Q: The target is a GED domain-containing protein: MKFSDEEIRNILELKEEITEKIVKCQEQIEKLEKSLSAVDTILKQSSFTKASEIISNSSDTKKEANRVSIPITKNSDGTIIANAFVSDDKVSIILEENVILSSETPPLKTFFIERIIGEMKKKDGQEVQSGKIGRDDVIDCVINNSGSAIREIIIKNYRQKERVDEIINTATWSLTRMIENSE

The starting minibinder is: SEKLRTEYAYRVLEKVIKKIAAAKSEGENYKLKKRLQRYVRIYAESEPEIAARVLAELSKKYKDNENVQDAIEFVLFSSDKEFEKLYREAAQ

Co-folded model of the target and the binder:
Amino acid sequence: MKFSDEEIRNILELKEEITEKIVKCQEQIEKLEKSLSAVDTILKQSSFTKASEIISNSSDTKKEANRVSIPITKNSDGTIIANAFVSDDKVSIILEENVILSSETPPLKTFFIERIIGEMKKKDGQEVQSGKIGRDDVIDCVINNSGSAIREIIIKNYRQKERVDEIINTATWSLTRMIENSE
Amino acid sequence: SEKLRTEYAYRVLEKVIKKIAAAKSEGENYKLKKRLQRYVRIYAESEPEIAARVLAELSKKYKDNENVQDAIEFVLFSSDKEFEKLYREAAQ
């Protein structure tokens, strides 16, 4: 079956229209899923982030030679609190200057570092024991401070793309929770 | 025809890339590069070679725009290895 150029143009315009609607639906689903996650978090805590807040959007992140940049935002209003920079072998999470958090504040240490990164370290340690990787290939987390405040969280040797998503998602949750708890 | 399909894919993807190039905030930039990812996934599902070639052409056109280059790397990082290979071949 052969279509004229005009018929093909009409079909391509229809495809474009359908594609736009699909993308809009996908964006709405994501927005609703984030809202649901925020609601569930509130219900678990029995406390509220209250405040009509004044939001600073100054995102003055130093961009090193990183491959991918992902902003970390508060669930409640989308304010950027950090930026994640993903390269071939590391994830660098750089906090906004106005974010003042201690590395000892839950849930960063107990959940993100000890549980999430800790489990990945355990798996890597088993692979070292079996000879699949070297000791220098084990995932590691370094926190850089300015005074008592966290400035940068670096996760080295993530080794797998699937780990990056988990690292960023759990770091986002942890940082957001720390900020909400200190408000 | 392939020419027409390429032309329409280019228009659709460039529309998003122009917005990325003009993005003023990190939040807007993130929203838009996820939008680019969604469009690329849809076009790559049916016509991966055309989608990869168009994306490579747009990368060249916006080579000096940091937001666009970051968005393209974001899309490639999250795509399967076959699509990334097609992109790299088209970008040569």
């Amino acid at each position: 079956m052969k279509f004229s150029d005009e018929e093909i143009r009409n079909i391509l315009e229809l495809k474009e229209e359908i594609t736009e609607k699909i993308v809009k639906c996908q964006e709405q689903i994501e927005k609703l899923e984030k809202s649901l996650s925020a609601v569930d978090t509130i219900l678990k805590q029995s406390s509220f982030t209250k405040a009509s807040e004044i939001i600073s959007n100054s995102s003055d992140t130093k961009k090193e030679a990183n491959r991918v940049s992902i902003p970390i935002t508060k669930n409640s209003d989308g304010t950027i609190i950090a930026n994640a920079f993903v390269s071939d072998d590391k994830v660098s999470i750089i906090l906004e200057e106005n974010v003042i958090l201690s590395s000892e504040t839950p849930p960063l240490k107990t959940f993100f570092i000890e549980r999430i990164i800790g489990e990945m370290k355990k798996k890597d340690g088993q692979e070292v024991q079996s000879g699949k990787i070297g000791r220098d290939d084990v995932i590691d987390c370094v926190i850089n401070n300015s005074g008592s405040a966290i400035r940068e969280i670096i996760i080295k040797n993530y080794r797998q793309k699937e780990r990056v998503d988990e690292i960023i998602n759990t770091a986002t949750w942890s940082l957001t929770r720390m900020i909400e708890n200190s408000e | 025809s392939e020419k027409l399909r390429t032309e329409y894919a280019y228009r659709v993807l460039e529309k998003v890339i122009k917005k990325i190039a003009a993005a003023k905030s990190e939040g807007e930039n993130y929203k838009l590069k996820k939008r680019l990812q969604r469009y690329v996934r849809i076009y790559a599902e049916s016509e991966p070679e055309i989608a990869a070639r168009v994306l490579a052409e747009l990368s060249k056109k916006y080579k000096d725009n940091e937001n666009v280059q970051d968005a393209i790397e974001f899309v490639l990082f999250s795509s399967d290895k076959e699509f990334e290979k097609l992109y790299r071949e088209a970008a040569q």

A: All structures and binding effects here are computed estimates that experiments would have to confirm.

Q: Assess whether L4F, Y8N, R35N and I42R together damage binding.

A: They do; predicted binding suffers badly. In the parent, Leu4 rests against target Asp5, Ile8 and Arg9, Tyr8 hydrogen-bonds to target Glu13, Arg35 pairs with target Glu27, and Ile42 meets target Thr19 and Ile22. The variant cannot be placed reliably, and no single mutation can be blamed.

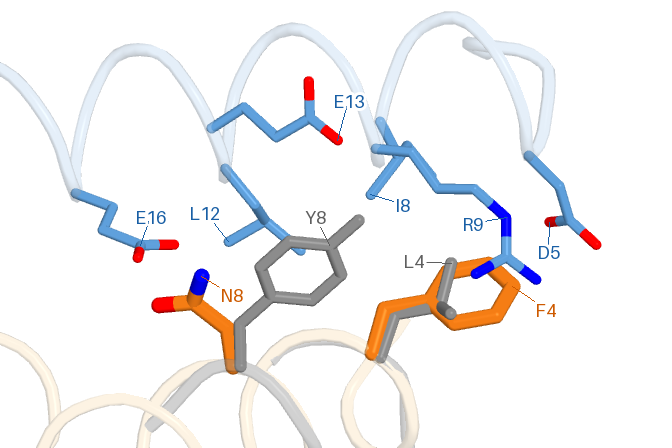
L4F and Y8N near target Ile8, Arg9 and Glu13, with old side chains gray, new ones orange and target residues blue. Each close-up shows one of several predicted models, with close polar atoms joined by dashes; the text goes by what most predictions agree on, which may be fewer bonds.

Q: Would I42S alone hurt how this binder sticks?

A: Yes, it's predicted to hurt greatly. Serine loses target Ile22 and only grazes Thr19. The binder shifts, and its Ser46 loses a hydrogen bond to target Lys15. This patch probably needs isoleucine's nonpolar bulk.

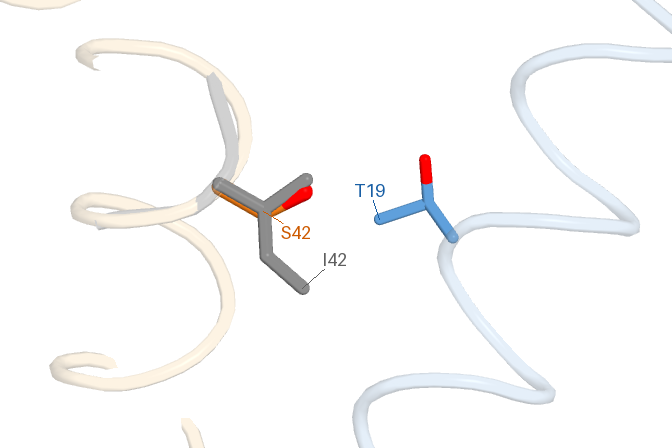
I42S beside target Thr19.

Q: True or false: R5D would cost some binding.

A: True, the model loses binding. Either residue only brushes target Leu12, but the binder shifts and its Ser46 hydrogen bond disappears. An added negative charge may suit this acid-rich target helix poorly.

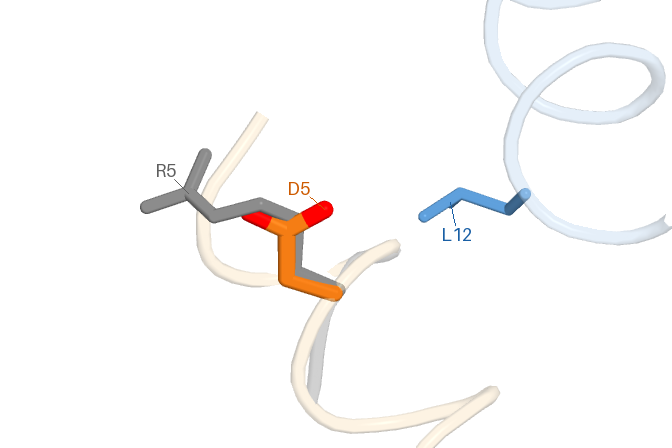
R5D beside target Leu12.

Q: Rate F74I: helps, hurts, or neutral?

A: Neutral, as modelled. Binder Phe74 has no stable contact, whereas isoleucine lies against target Phe111, Thr170 and Trp173. The extra packing brings no clear benefit, so the parent stays.

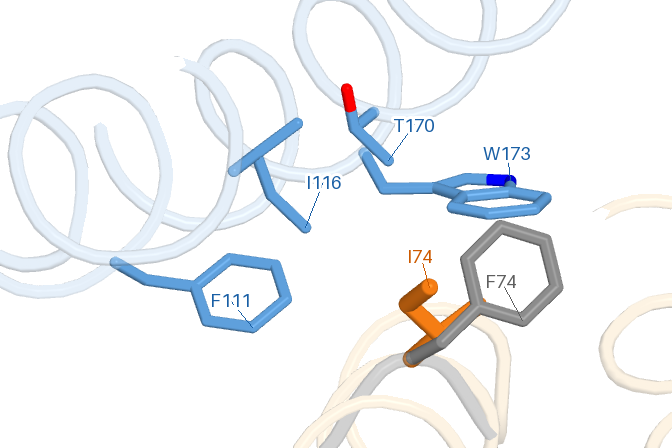
F74I among target Phe111, Thr170 and Trp173.

Q: Assess whether L4A, E7D, S25Q and E84R damage binding.

A: They do; computed binding weakens. Alanine gives up leucine's packing, and binder Arg84 approaches target Lys156, which may repel it. Binder Asp7 and Gln25 make no lasting contact. The binder shifts, and new contacts from its Glu26 to target Ser146 and Gly147 apparently don't compensate.

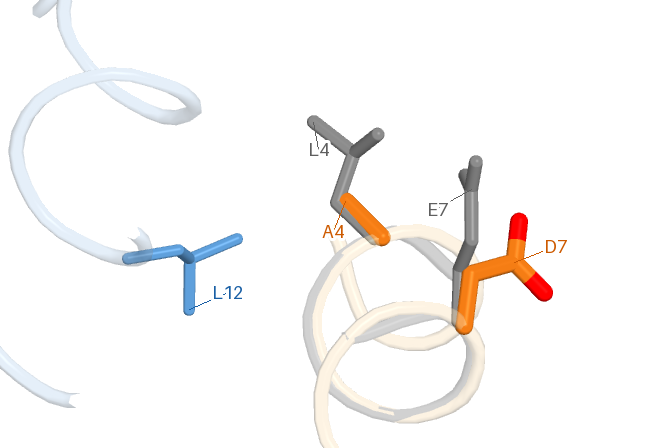
L4A and E7D with target Leu12.

Q: Would Y30F hurt binding?

A: No, it should help, actually. Binder Tyr30 has no settled partner, but phenylalanine nestles against target Asp165, Glu166 and Asn169, while binder Glu26 gains a salt bridge to target Lys123. Dropping the hydroxyl may let the ring sit closer. This becomes the parent.

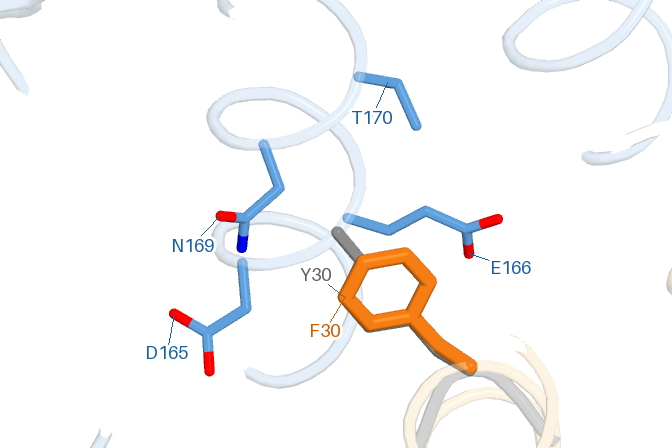
Y30F beside target Asp165, Glu166 and Asn169.

Q: True or false: R5E, F30H, K34Y and R38L would cost binding.

A: True, with a large predicted loss. Histidine forfeits the phenylalanine contacts. Leucine still touches target Val23 and Gln26 but cannot replace arginine's salt bridge to target Glu30. Binder Glu5 loosens from target Leu12, and binder Tyr34 finds no partner. Removing positive charges near an acidic surface may contribute.

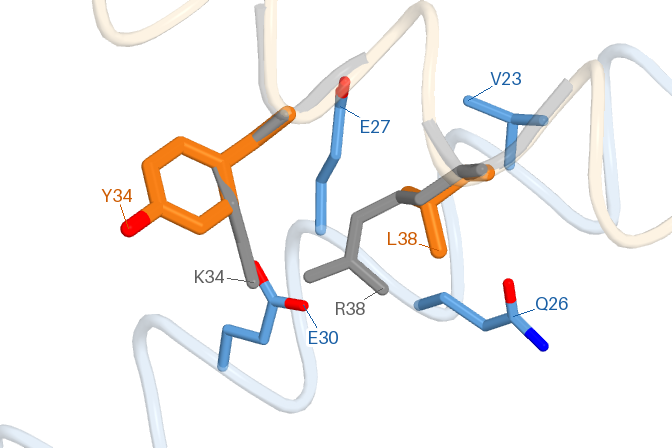
R38L and K34Y near target Val23, Gln26 and Glu30.

Q: Rate F30H, K33R, Y39F and E73M together.

A: Neutral in the prediction, so none is kept. Binder Phe39 preserves tyrosine's packing against target Thr19, Glu20 and Val23, suggesting the hydroxyl is dispensable. Binder positions 30, 33 and 73 disengage, perhaps offset by a new salt bridge from binder Lys15 to target Glu20.

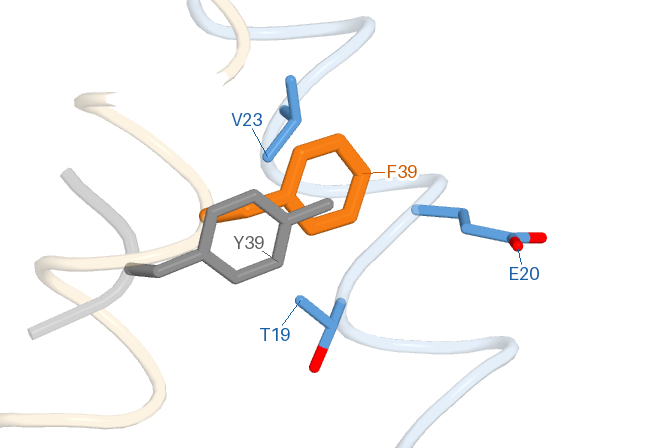
Y39F against target Thr19, Glu20 and Val23.

Q: Assess whether S1Q, R11F, F30L and K34E damage binding.

A: They do; expected binding drops sharply, with no dependable bound arrangement. Binder Arg11's salt bridge to target Glu16 is removed, the ring at binder position 30 goes, and an acid replaces a lysine near target Glu30. Any of these could matter.

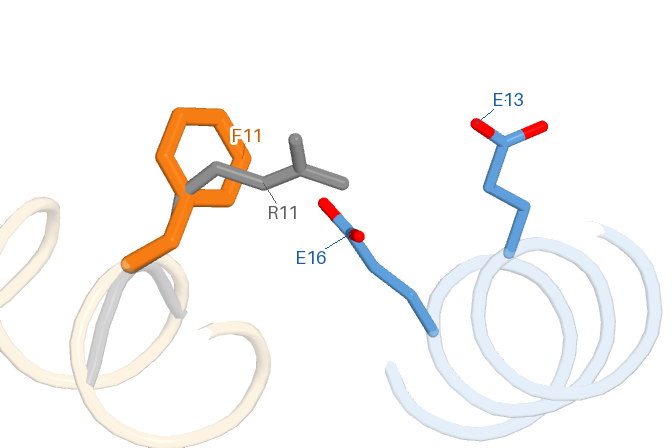
R11F near target Glu13 and Glu16.

Q: Would L4D, R5V, E26Q and R38G hurt?

A: Yes, they're predicted to hurt severely, leaving the binder's placement uncertain. In the parent, Glu26 pairs with target Lys123 and Arg163, and Arg38 with target Glu30. Glutamine and glycine lack those charges, while aspartate puts a charge where leucine packs.

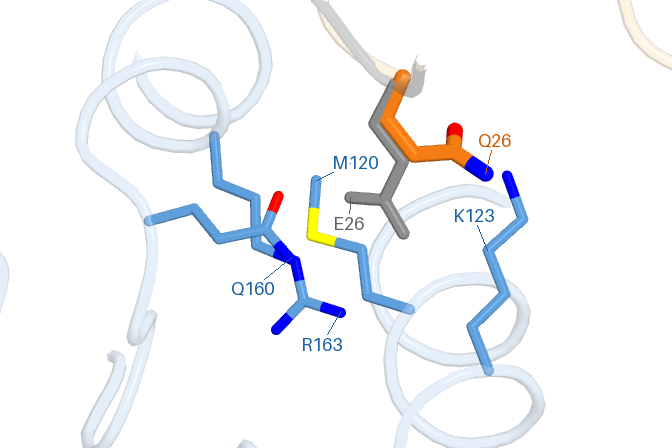
E26Q near target Lys123 and Arg163.

Q: True or false: R35Y would cost binding.

A: True, modelled binding falls steeply. Tyrosine hydrogen-bonds to target Glu27 and leans on Val23, but arginine's salt bridge is gone. Charge pairing seems to matter more here than added packing.

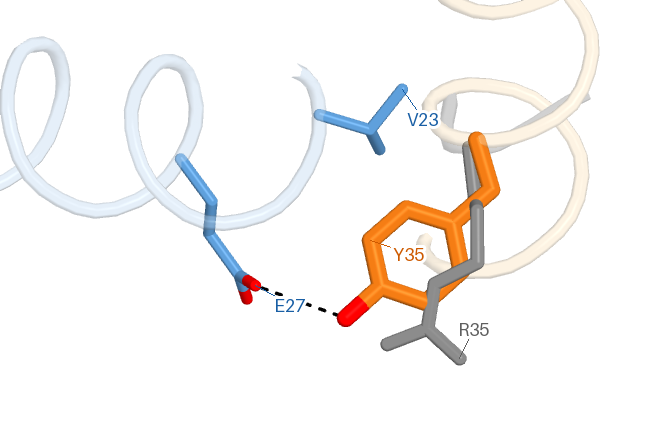
R35Y beside target Val23 and Glu27.

Q: Rate K33R alone: helps, hurts, or neutral?

A: Neutral, by the estimate. Both positive side chains pair with target Glu166, though binder Glu26 loses its bridge to target Lys123. The parent is unchanged.

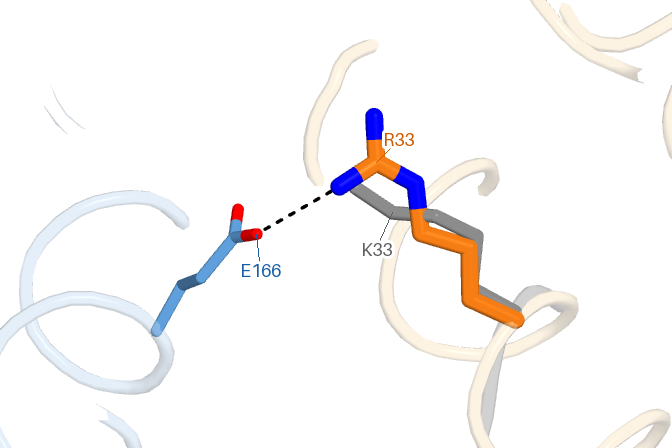
K33R beside target Glu166.

Q: Assess whether S79N damages binding.

A: It doesn't; predicted binding is stable. This binder loop position loses a backbone hydrogen bond to target Arg177, apparently a dispensable one. The mutation isn't adopted.

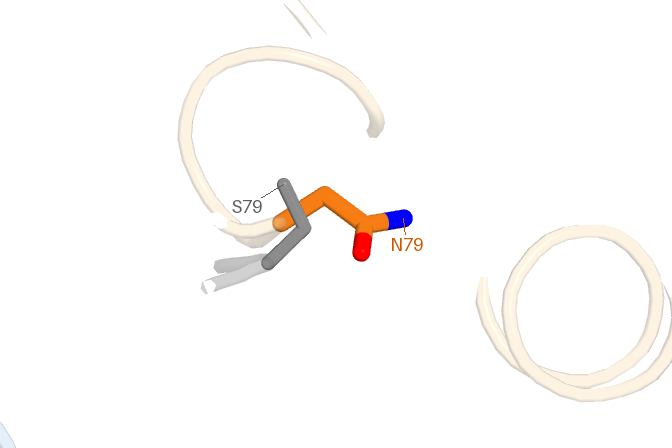
S79N, with no target residue close enough to draw.

Q: Would V12N, R38Y, E47W and F77Y hurt?

A: Yes, they're expected to. Binder Asn12 and Tyr77 add hydrogen bonds to target Glu16 and Thr110 respectively, and binder Trp47 reaches target Leu12. However, binder position 38 loses its bridge to target Glu30, and some packing elsewhere fades, which may outweigh the gains.

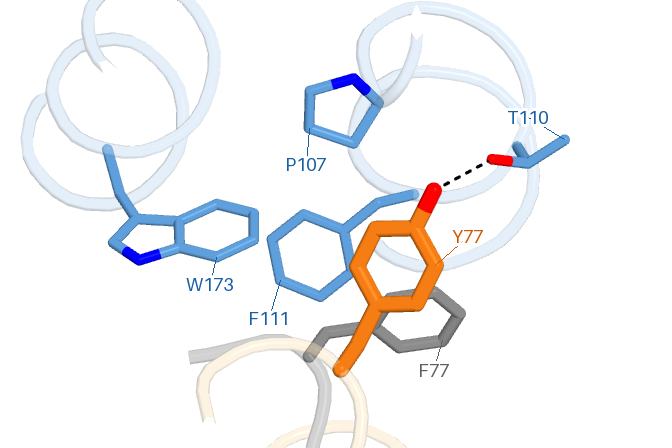
F77Y among target Pro107, Thr110, Phe111 and Trp173.

Q: True or false: G27Y, R35N, R38N and F77M would cost binding.

A: True, and the computed loss is large. The asparagines touch target Val23 but surrender the salt bridges to Glu27 and Glu30. Methionine loses phenylalanine's hold on target Phe111 and Trp173, and binder Tyr27 makes no persistent contact.

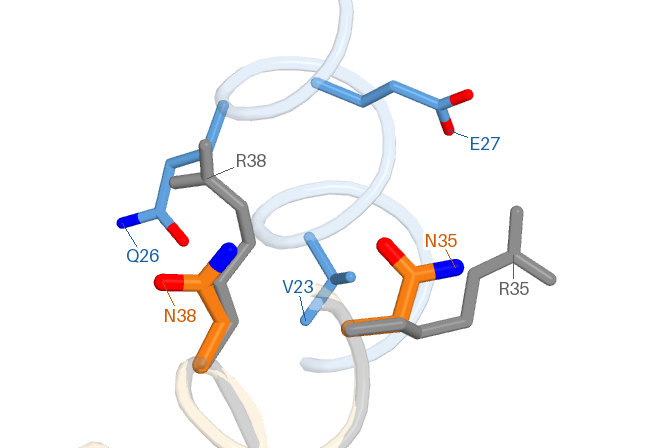
R38N and R35N near target Val23, Gln26 and Glu27.

Q: Rate K33R, D70N, E73L and F77L together.

A: They help greatly in the prediction, giving a new parent. Binder Leu77 keeps target Phe111 and Trp173 and adds Pro107, Ser174 and Arg177, the last with a backbone hydrogen bond. Binder Leu73 settles against target Phe111 and Arg115, where glutamate only skims the arginine. Binder Asn70 trades a salt bridge with target Arg115 for hydrogen bonds to it and Glu119. The leucines may fit this aromatic patch better, but only K33R appears alone, and there it is neutral.

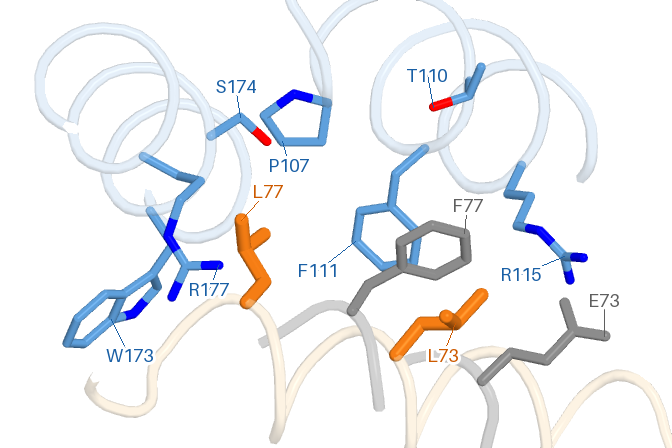
F77L and E73L among target Phe111, Arg115, Trp173 and Arg177.

Q: Assess whether F30Y, R33E, Q69K and E84R damage binding.

A: They do; modelled binding suffers heavily. The charge reversals break binder Arg33's bridge to target Glu166 and binder Glu84's to target Arg177. Tyrosine loses phenylalanine's packing, the new lysine finds no partner, and the binder shifts.

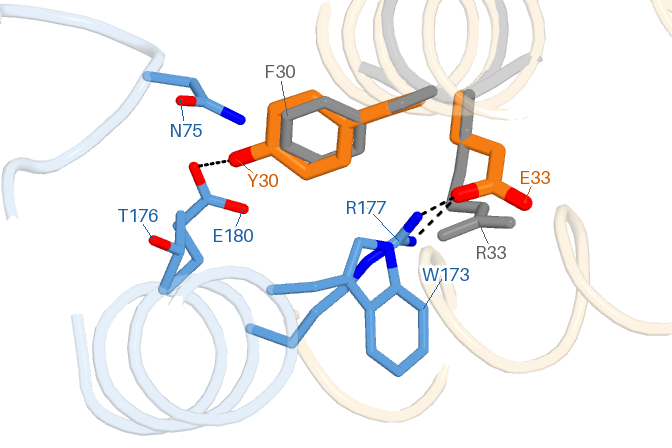
F30Y and R33E with target Trp173, Arg177 and Glu180.

Q: Which design comes out best?

A: The one carrying Y30F, K33R, D70N, E73L and F77L, predicted to bind far better than the start, with a confidently modelled interface: SEKLRTEYAYRVLEKVIKKIAAAKSEGENFKLRKRLQRYVRIYAESEPEIAARVLAELSKKYKDNENVQNAILFVLLSSDKEFEKLYREAAQ

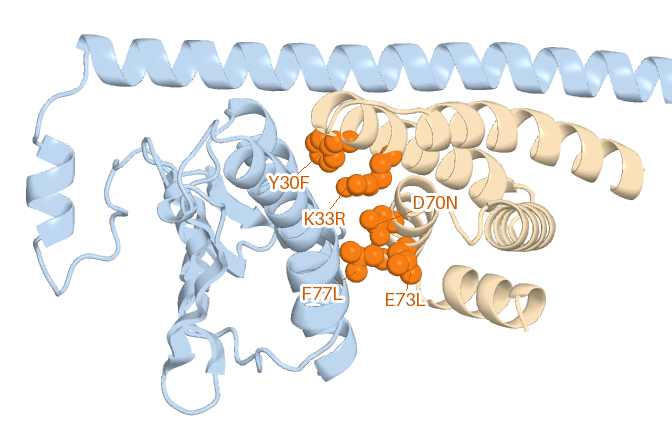
The final complex, with the target pale blue, the binder pale orange and the mutated side chains as orange spheres.

Q: What does this target want from a binder?

A: Along the target's first helix, the predictions favor binder arginines at 11, 35 and 38, facing target Glu16, Glu27 and Glu30. Nonpolar or aromatic side chains at binder positions 4, 8, 39 and 42 supply the packing. Single mutations support binder Arg35 and Ile42 most directly.

Elsewhere, they favor binder Phe30 and a positive residue at 33 beside target Glu166, with binder acids at 26 and 84 facing target Arg163 and Arg177. Binder Asn70, Leu73 and Leu77 are favored as a group around target Phe111, Arg115 and Trp173.

They disfavor shrinking binder Ile42 to serine, placing an acid at binder position 5, reversing paired charges, and trading the binder's salt-bridging arginines for neutral residues, even ones that add contacts.